# Shaping a minibinder against TsaE

The target is TsaE from Hydrogenophilus, a protein involved in making the tRNA modification threonylcarbamoyladenosine. The site spans strands, loops and helical segments, and mixes aromatic side chains with many acidic ones.

Target sequence: MNTDASFTTTAHLENEAETGAFARRVAPCFVATRGIVTLTGPLGAGKTTFVRALLNALGHHGPVKSPTYTLVEPYPDLAVPVYHFDYYRFADPEEFRWGGFDEYFQPENLCLVEWPEKAHPYLPSPDWQVRIAIEATGSRLLTLGACSTAAKRQWPALG

The starting design, a helical binder of 92 residues: MEEKLDELANIFIDWAREAMSEEKAKEFEEEVKEGLEDVKELARRNRHFKGKYRRSLRRMVLGILKMYAERYAKELGLKVPKDVEERAEKLI

Folding the sequences together gives this model.
């Protein structure tokens, strides 16, 4: 992406409460943009924790776990169509095409994708990128980037 | 509702049992059943939702089945028969 520092921000997250606060902050921008939010980072970095916090901020009140076996999970109780994907178990990126996942990536949907690199190059270009790194202290460093024109239009609202 | 999800899975499991060794077919069956059970849990949690939602759950199961079938077929030098996919589509 053309993701120079102008459309990138970094947050240091000490705990789940801080993850929740960050998720609540970005949720309106994700909803206004719709499209694709990718989540990268090592196993255990907190990608699913962030997704859970985001879904809670959008009004979801049930359990949230990564759909590693179902590969996609719909959230039908929200005001906008939200889908959560996890491609950790892909053995071959072509599995994206074999499973018919491209039909979920419609403009009106908000798609939250864990392990997007497992579907490279078949996953469409994201609107937003979330990267979570584990710091030596055990805290998390979250980097958010706006990638698409639609996402960049929402960037000033992050304020 | 769970009966139709099982019907979908059995189309592919029956193919696997005929096309693969007993060991590989059992692996295929175990893999697809993990995802199938998770979708059944979703169905139980959301049983009040209308037919479009129920059709989307069947579509989810079909996606799981096609992905694993193609993975195993590629590994073993097989092809997933068109009639298997066509029979499954009739249940959507």
């Amino acid at each position: 992406m053309n993701t120079d520092a102008s459309f990138t921000t970094t947050a240091h997250l000490e705990n789940e409460a801080e993850t929740g606060a960050f998720a609540r902050r970005v949720a309106p921008c994700f909803v206004a943009t719709r499209g694709i939010v990718t989540l990268t980072g090592p196993l255990g970095a907190g990608k699913t924790t962030f997704v859970r916090a985001l879904l809670n901020a959008l009004g979801h009140h049930g359990p949230v776990k990564s759909p590693t076996y179902t590969l996609v999970e719909p959230y039908p109780d929200l005001a906008v169509p939200v889908y959560h994907f996890d491609y950790y178990r892909f053995a071959d990126p072509e599995e994206f095409r074999w499973g018919g996942f491209d039909e979920y990536f419609q403009p009106e949907n908000l798609c939250l994708v864990e392990w997007p690199e497992k579907a490279h190059p078949y996953l469409p270009s994201p609107d937003w990128q979330v990267r979570i790194a584990i710091e030596a202290t055990g805290s998390r460093l979250l980097t958010l980037g706006a990638c698409s024109t639609a996402a960049k239009r929402q960037w000033p609202a992050l304020g | 509702m769970e009966e139709k999800l099982d019907e979908l899975a059995n189309i592919f499991i029956d193919w696997a049992r005929e096309a693969m060794s007993e060991e590989k077919a059992k692996e295929f069956e175990e893999e697809v059943k993990e995802g199938l059970e998770d979708v059944k849990e979703l169905a139980r949690r959301n049983r009040h939702f209308k037919g479009k939602y129920r059709r989307s759950l069947r579509r989810m199961v079909l996606g799981i089945l096609k992905m694993y079938a193609e993975r195993y077929a590629k590994e073993l030098g097989l092809k997933v028969p068109k009639d298997v996919e066509e029979r499954a589509e009739k249940l959507i």

Nothing here was tested in the laboratory: all structures and effects on binding are a model's predictions. Each round makes replacements in the current lead, initially the starting design, and is judged against it.

## Round 1

What happens when the binder takes Leu42Phe in helix 2, with Gly63Gln and Glu70Asp in helix 3? Predicted affinity falls, and the starting design stays.

In the current lead, Leu42 rests against target Glu73, Gly63 grazes target Gly99, and Glu70 lies on target Trp98. The variant cannot be placed reliably, so its contacts are unknown. Added bulk at 42 or 63 could crowd the interface, and Asp70 could be too short, but this round cannot separate those possibilities.

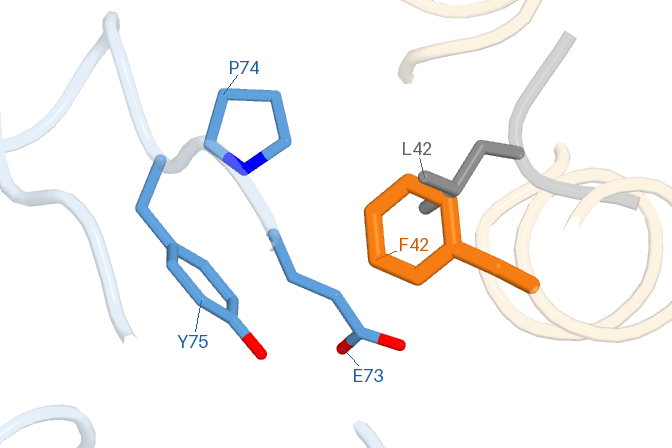
Leu42Phe beside target Glu73, Pro74 and Tyr75, with the old side chain gray, the new one orange and target residues blue. In every panel, a dashed line is a polar contact in that particular model; the text follows the consensus of the predictions, so the two can differ.

## Round 2

How does the binder respond to Glu34Leu and Leu42Ile in helix 2, plus Arg59Tyr in helix 3? Predicted affinity is about the same, and none is kept.

Leu34 and Ile42 meet the same target residues as their predecessors, Tyr69 and Glu73 respectively. Arg59 only brushes target Glu103 and Tyr104, whereas Tyr59 lies against Glu103 and hydrogen-bonds to it. A new hydrogen bond need not bring a net gain, although opposing effects could be hidden within this trio.

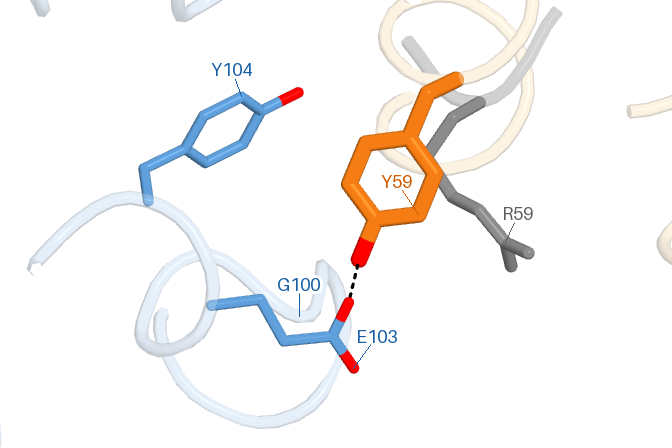
Arg59Tyr near target Gly100, Glu103 and Tyr104.

## Round 3

What does Glu70Asp do on its own? The predicted effect is negative, and the replacement is dropped.

Binder Glu70 lies against target Trp98, while the Asp70 variant has no dependable placement. Aspartate keeps the charge but has one methylene fewer, which suggests that the nonpolar stem of glutamate is what suits the indole ring. This replacement may also account for some of the decline in round 1.

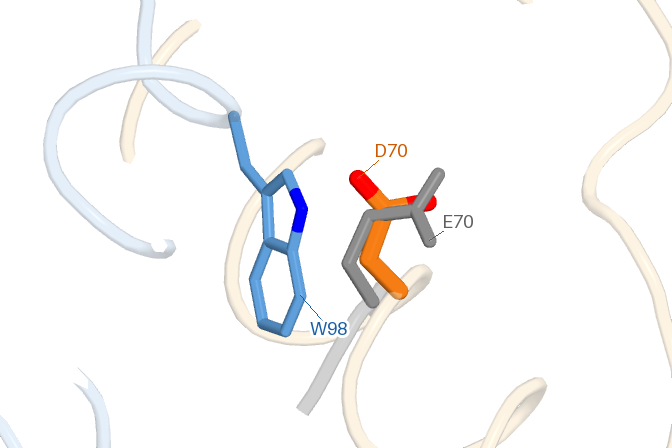
Glu70Asp next to target Trp98.

## Round 4

What follows from Phe49Trp, in the binder loop between helices 2 and 3? Predicted affinity hardly moves, so Phe49 stays.

Phenylalanine sits on target Pro76, and the larger tryptophan reaches Pro74 as well. Meanwhile, binder Arg45 loses its salt bridge to target Glu73. The extra coverage and the lost charge pair may offset each other.

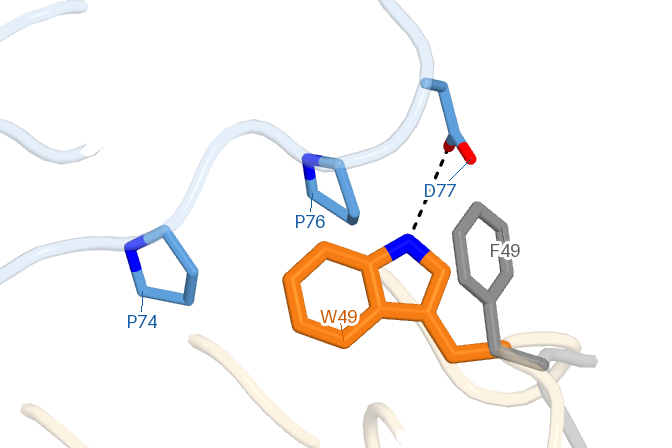
Phe49Trp with target Pro74, Pro76 and Asp77.

## Round 5

How does Ala69Gly, which removes a methyl group from binder helix 3, affect the design? The modelled interface improves, and this variant becomes the current lead.

Neither residue makes a lasting contact with the target, so contacts do not explain the gain. Glycine usually makes a helix less stable. It might allow a useful adjustment here, but that is conjecture.

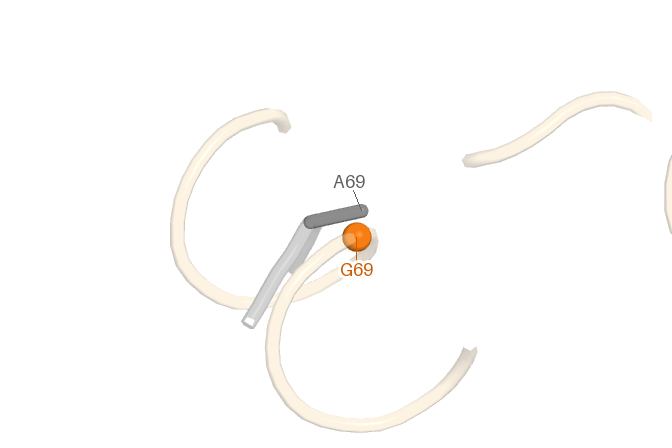
Ala69Gly, with no target residue near enough to be drawn.

## Round 6

What comes of Met67Val in binder helix 3? Predicted affinity decreases, and methionine is retained.

Met67 nestles against target Leu71, Phe90 and Glu95. Valine keeps Leu71 and Glu95 but exchanges Phe90 for Phe101, and a salt bridge from binder Lys74 to target Glu94 disappears. Short, branched at its beta carbon and less comfortable in a helix, valine probably fills this largely hydrophobic patch less well.

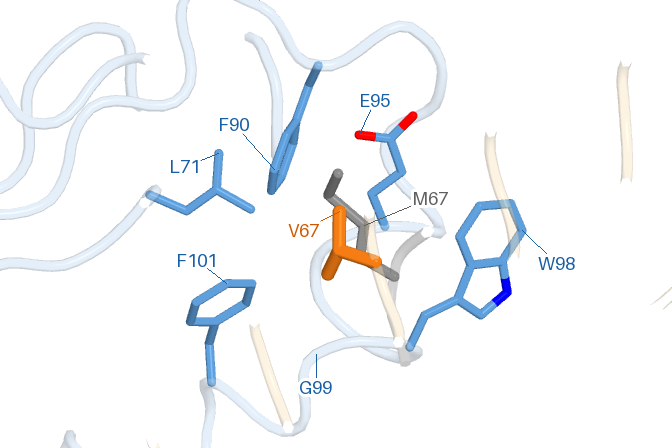
Met67Val among target Leu71, Phe90, Glu95, Trp98, Gly99 and Phe101.

## Round 7

What if the neighboring binder position reverses its charge through Lys66Asp? Predicted affinity falls sharply, and the variant is set aside.

Lys66 makes only glancing contact with target Trp98 and Gly99, yet with aspartate the model finds no convincing arrangement of the complex. A negative charge may be unwelcome facing so acidic a site, and aspartate is also a poor helix former. Light contact does not mean a position is free to change.

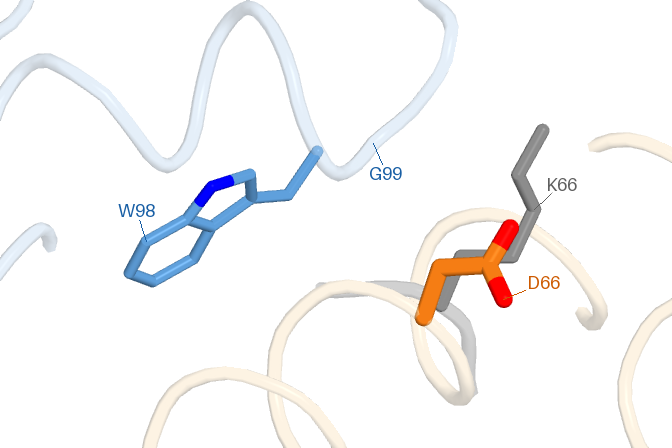
Lys66Asp near target Trp98 and Gly99.

## Round 8

How does the binder fare with Glu70Phe in helix 3? The replacement is computed to be favorable and joins Gly69 in the current lead.

The partner is still target Trp98, but a broad nonpolar ring now meets it in place of a charged chain. Alongside the aspartate result, this suggests that Trp98 favors hydrophobic surface opposite it. Removing a negative charge may help too.

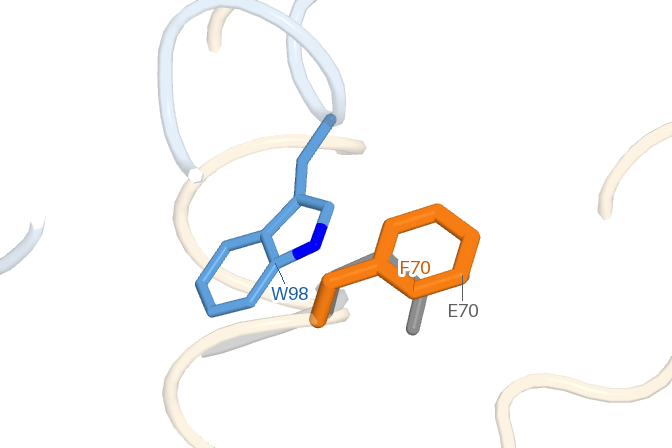
Glu70Phe against target Trp98.

## Round 9

What is the effect of Met67Leu in binder helix 3? Predicted affinity rises substantially, and Leu67 is carried forward.

Leucine keeps methionine's contacts with target Leu71 and Glu95, gives up Phe90, and reaches Trp98, Gly99 and Phe101. Longer than valine and less flexible than methionine, it plausibly fits this patch better than either.

The binder also shifts on the target. Its Leu42 now meets target Thr70, while its Asn46 hydrogen-bonds to Glu73 and touches Pro74. In exchange, binder Glu34 leaves target Tyr69, Val39 leaves Thr70, and Asp38 loses a salt bridge to target Lys65. The gain may belong partly to this new seating.

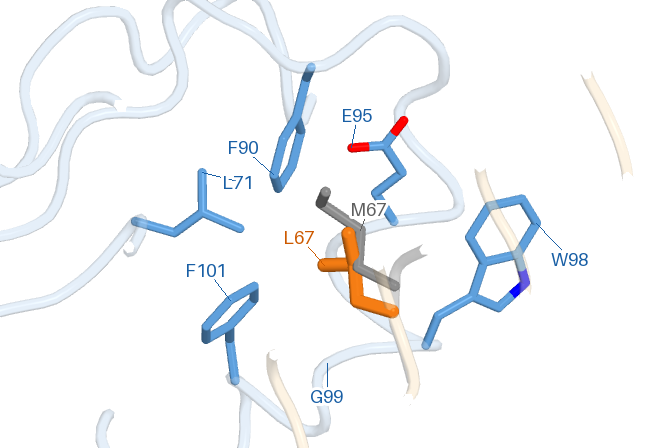
Met67Leu surrounded by target Leu71, Phe90, Glu95, Trp98, Gly99 and Phe101.

## Round 10

Where does Asn46Trp, in binder helix 2, take the design? The modelled interface deteriorates severely, so asparagine remains.

Tryptophan still touches target Pro74 but does not reproduce the hydrogen bond to Glu73. Binder Phe49 also loses the contact it has with Pro74 in the current lead. A compact amide seems to suit this spot, where a bulky ring may displace its neighbor.

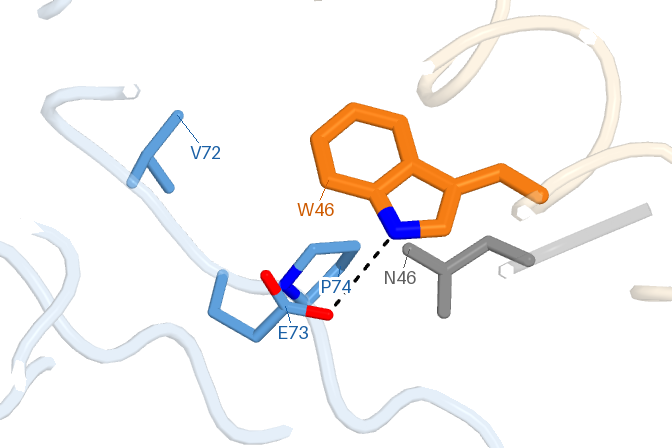
Asn46Trp beside target Val72, Glu73 and Pro74.

## Round 11

What results from Arg45Asp in binder helix 2, combined with Ser56Asp and Arg59Glu in helix 3? The predicted effect is strongly negative, and all three are discarded.

In the current lead, Arg45 forms a salt bridge with target Glu73 and Arg59 forms one with Glu103, while Ser56 skims target Tyr83, Glu103 and Tyr104. No trustworthy pose emerges for the variant. Acids facing acids make repulsion a likely cause, though no single replacement can be blamed.

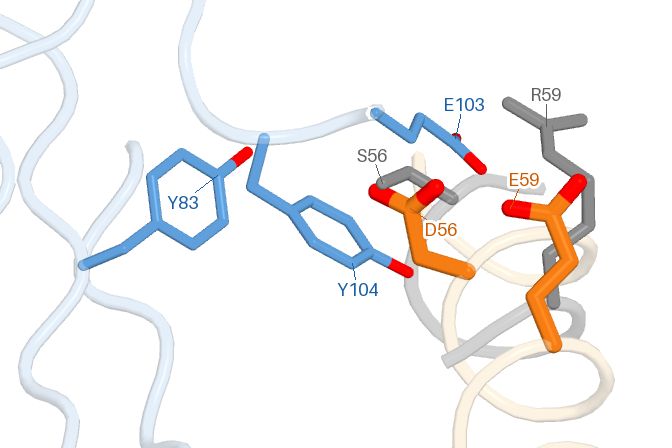
Ser56Asp and Arg59Glu near target Tyr83, Glu103 and Tyr104, with the variant overlaid on the earlier design's pose.

## Round 12

What does Phe49Leu do in the binder's loop? Predicted affinity is essentially unchanged, and the current lead stands.

Phenylalanine touches target Pro74 and Pro76, whereas leucine reaches only Pro76. Since tryptophan also made little difference, this position appears to accept hydrophobic side chains of quite different sizes.

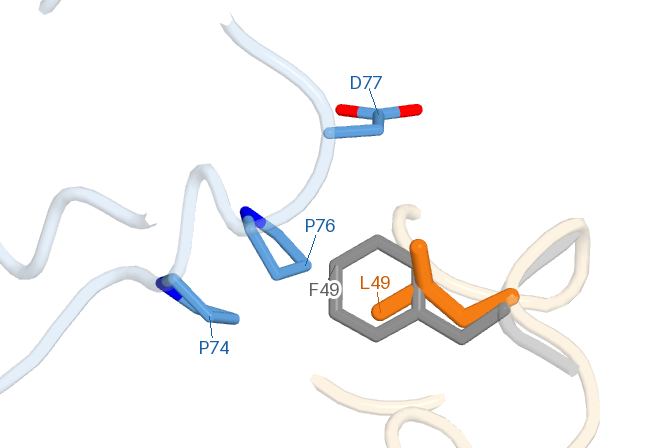
Phe49Leu alongside target Pro74, Pro76 and Asp77.

## Round 13

How does a charge reversal in binder helix 3, Arg58Glu, turn out? The predicted effect is neutral, and it is not adopted.

Neither side chain engages the target consistently. Set against rounds 7 and 11, this suggests that the cost of a new acid depends on its location more than on the binder's net charge.

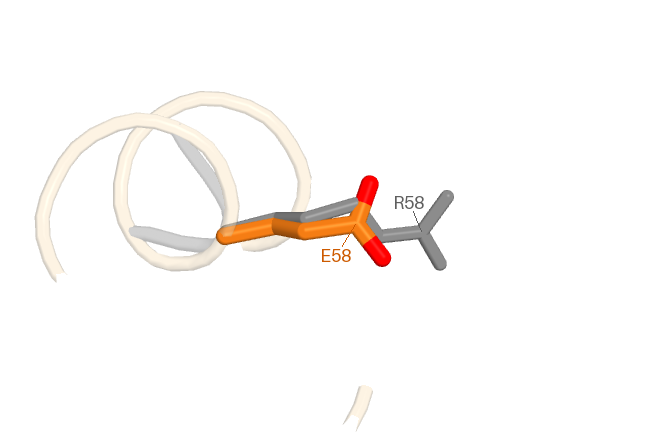
Arg58Glu, with no target residue within drawing range.

## Round 14

What happens with Lys74Gln, farther along binder helix 3? Predicted affinity decreases steeply, and lysine keeps its place.

Lys74 forms a salt bridge with target Asp92. Neutral glutamine cannot, and leans on target Trp98 instead. The binder shifts, recovering the Glu34, Asp38 and Val39 contacts surrendered in round 9 and losing those that Leu42 and Asn46 gained. The salt bridge may therefore help hold the whole binder in its newer position.

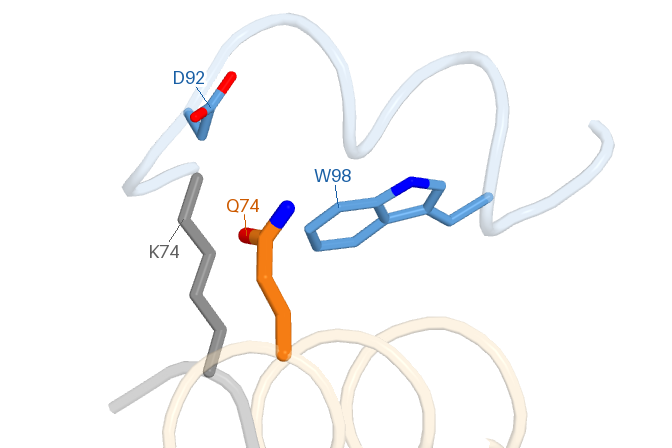
Lys74Gln with target Asp92 and Trp98.

## Round 15

What does Tyr53His, early in binder helix 3, bring? The modelled interface holds about level, and tyrosine stays.

Either ring rests on target Pro76, although with histidine, binder Asn46 no longer touches target Pro74. A smaller, more polar ring seems adequate against this proline.

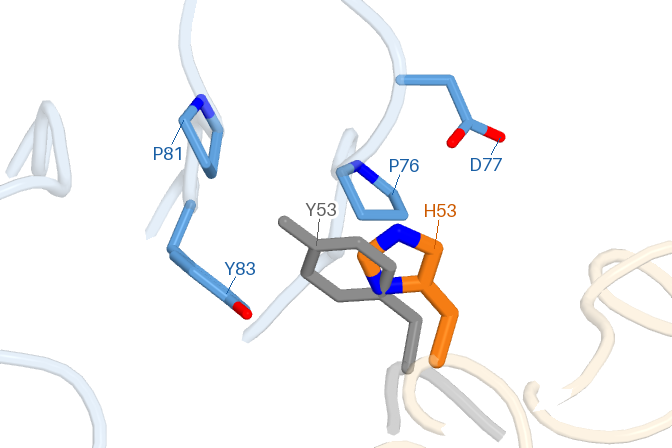
Tyr53His near target Pro76, Asp77, Pro81 and Tyr83.

## Round 16

How do Val32Ile in binder helix 2, Phe49Leu in the loop and Ser56Glu in helix 3 act together? Predicted affinity increases, and all three enter the current lead.

Position 32 has no persistent target contact before or after, and Leu49 again keeps Pro76 while releasing Pro74. Where Ser56 made only faint contact, Glu56 hydrogen-bonds to target Tyr83 and lies against both Tyr83 and Tyr104, despite the like charge of nearby Glu103. Binder His48 also gains a hydrogen bond to target Asp77.

Phe49Leu alone was neutral, and glutamate's reach makes it a plausible contributor. Still, it is never tried alone, so the credit belongs to the combination.

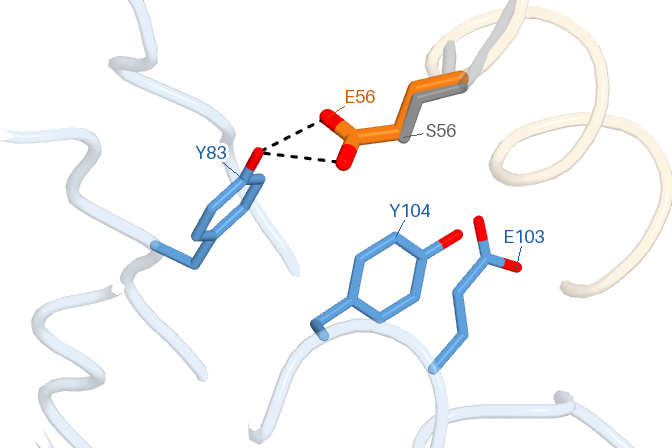
Ser56Glu among target Tyr83, Glu103 and Tyr104.

## Round 17

What is the outcome of Phe70His in binder helix 3? It is computed to be highly unfavorable, and Phe70 is retained.

Histidine still meets target Trp98, but its smaller, polar ring probably offers a poorer hydrophobic partner. Elsewhere, binder Leu42 leaves target Thr70, Arg45 stops lying against Glu73, and Asn46 loses its hydrogen bond to that glutamate. Binder Glu31 and Asp38 gain salt bridges to target Arg89 and Lys65, and Glu34 returns to Tyr69, evidently without compensating.

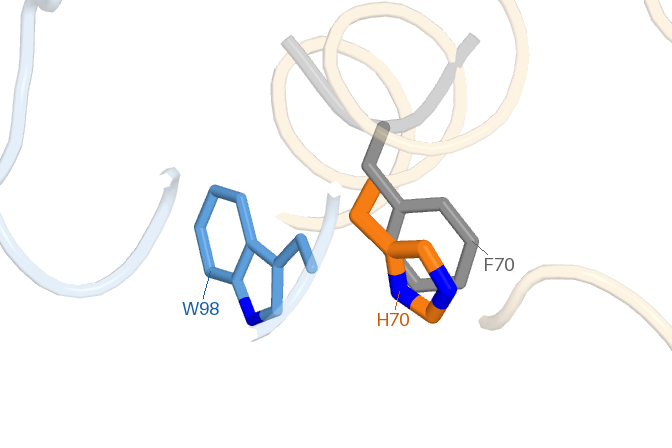
Phe70His facing target Trp98.

## The resulting design

The best design overall comes from round 16 and carries Val32Ile, Phe49Leu, Ser56Glu, Met67Leu, Ala69Gly and Glu70Phe. Its interface is modelled with confidence, and its predicted affinity is far above that of the start.

Final sequence: MEEKLDELANIFIDWAREAMSEEKAKEFEEEIKEGLEDVKELARRNRHLKGKYRRELRRMVLGILKLYGFRYAKELGLKVPKDVEERAEKLI

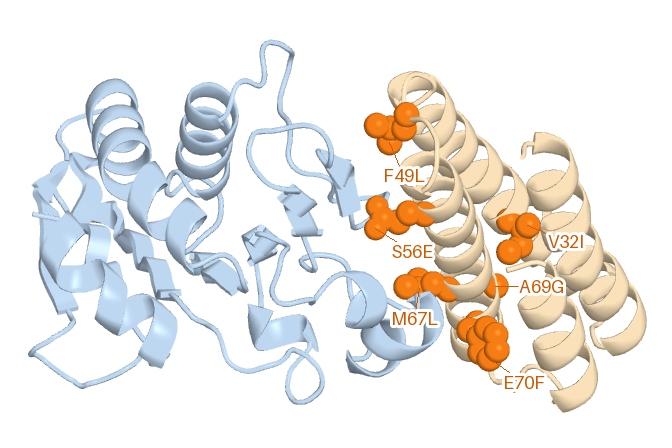
The whole final complex, with the target pale blue, the binder pale orange and side chains that differ from the start as orange spheres.

## What this target wants from a binder

The predictions favor a hydrophobic center on binder helix 3: leucine at 67 against target Leu71, Trp98 and Phe101, and phenylalanine at 70 on Trp98. Binder Met60 and Ile64 extend this surface over target Val72 and its neighbors, though neither is varied.

Around that center, they favor positive and polar partners for the target's acids. Binder Lys74 pairs with Asp92 and Asn46 with Glu73, and each is costly to replace in the model. Binder Arg45, Arg59 and Arg71 pair with Glu73, Glu103 and Glu95 respectively, but none is tested alone. Glu56, with its hydrogen bond to target Tyr83, is supported as part of a combination, and Gly69 is favored for reasons the contacts leave open. Binder positions 49 and 53, over target Pro76, are more forgiving.

The predictions argue against valine at binder position 67, aspartate or histidine at 70, aspartate at 66, tryptophan at 46, giving up the charge at 74 for glutamine, and placing acids at 45, 56 and 59 together.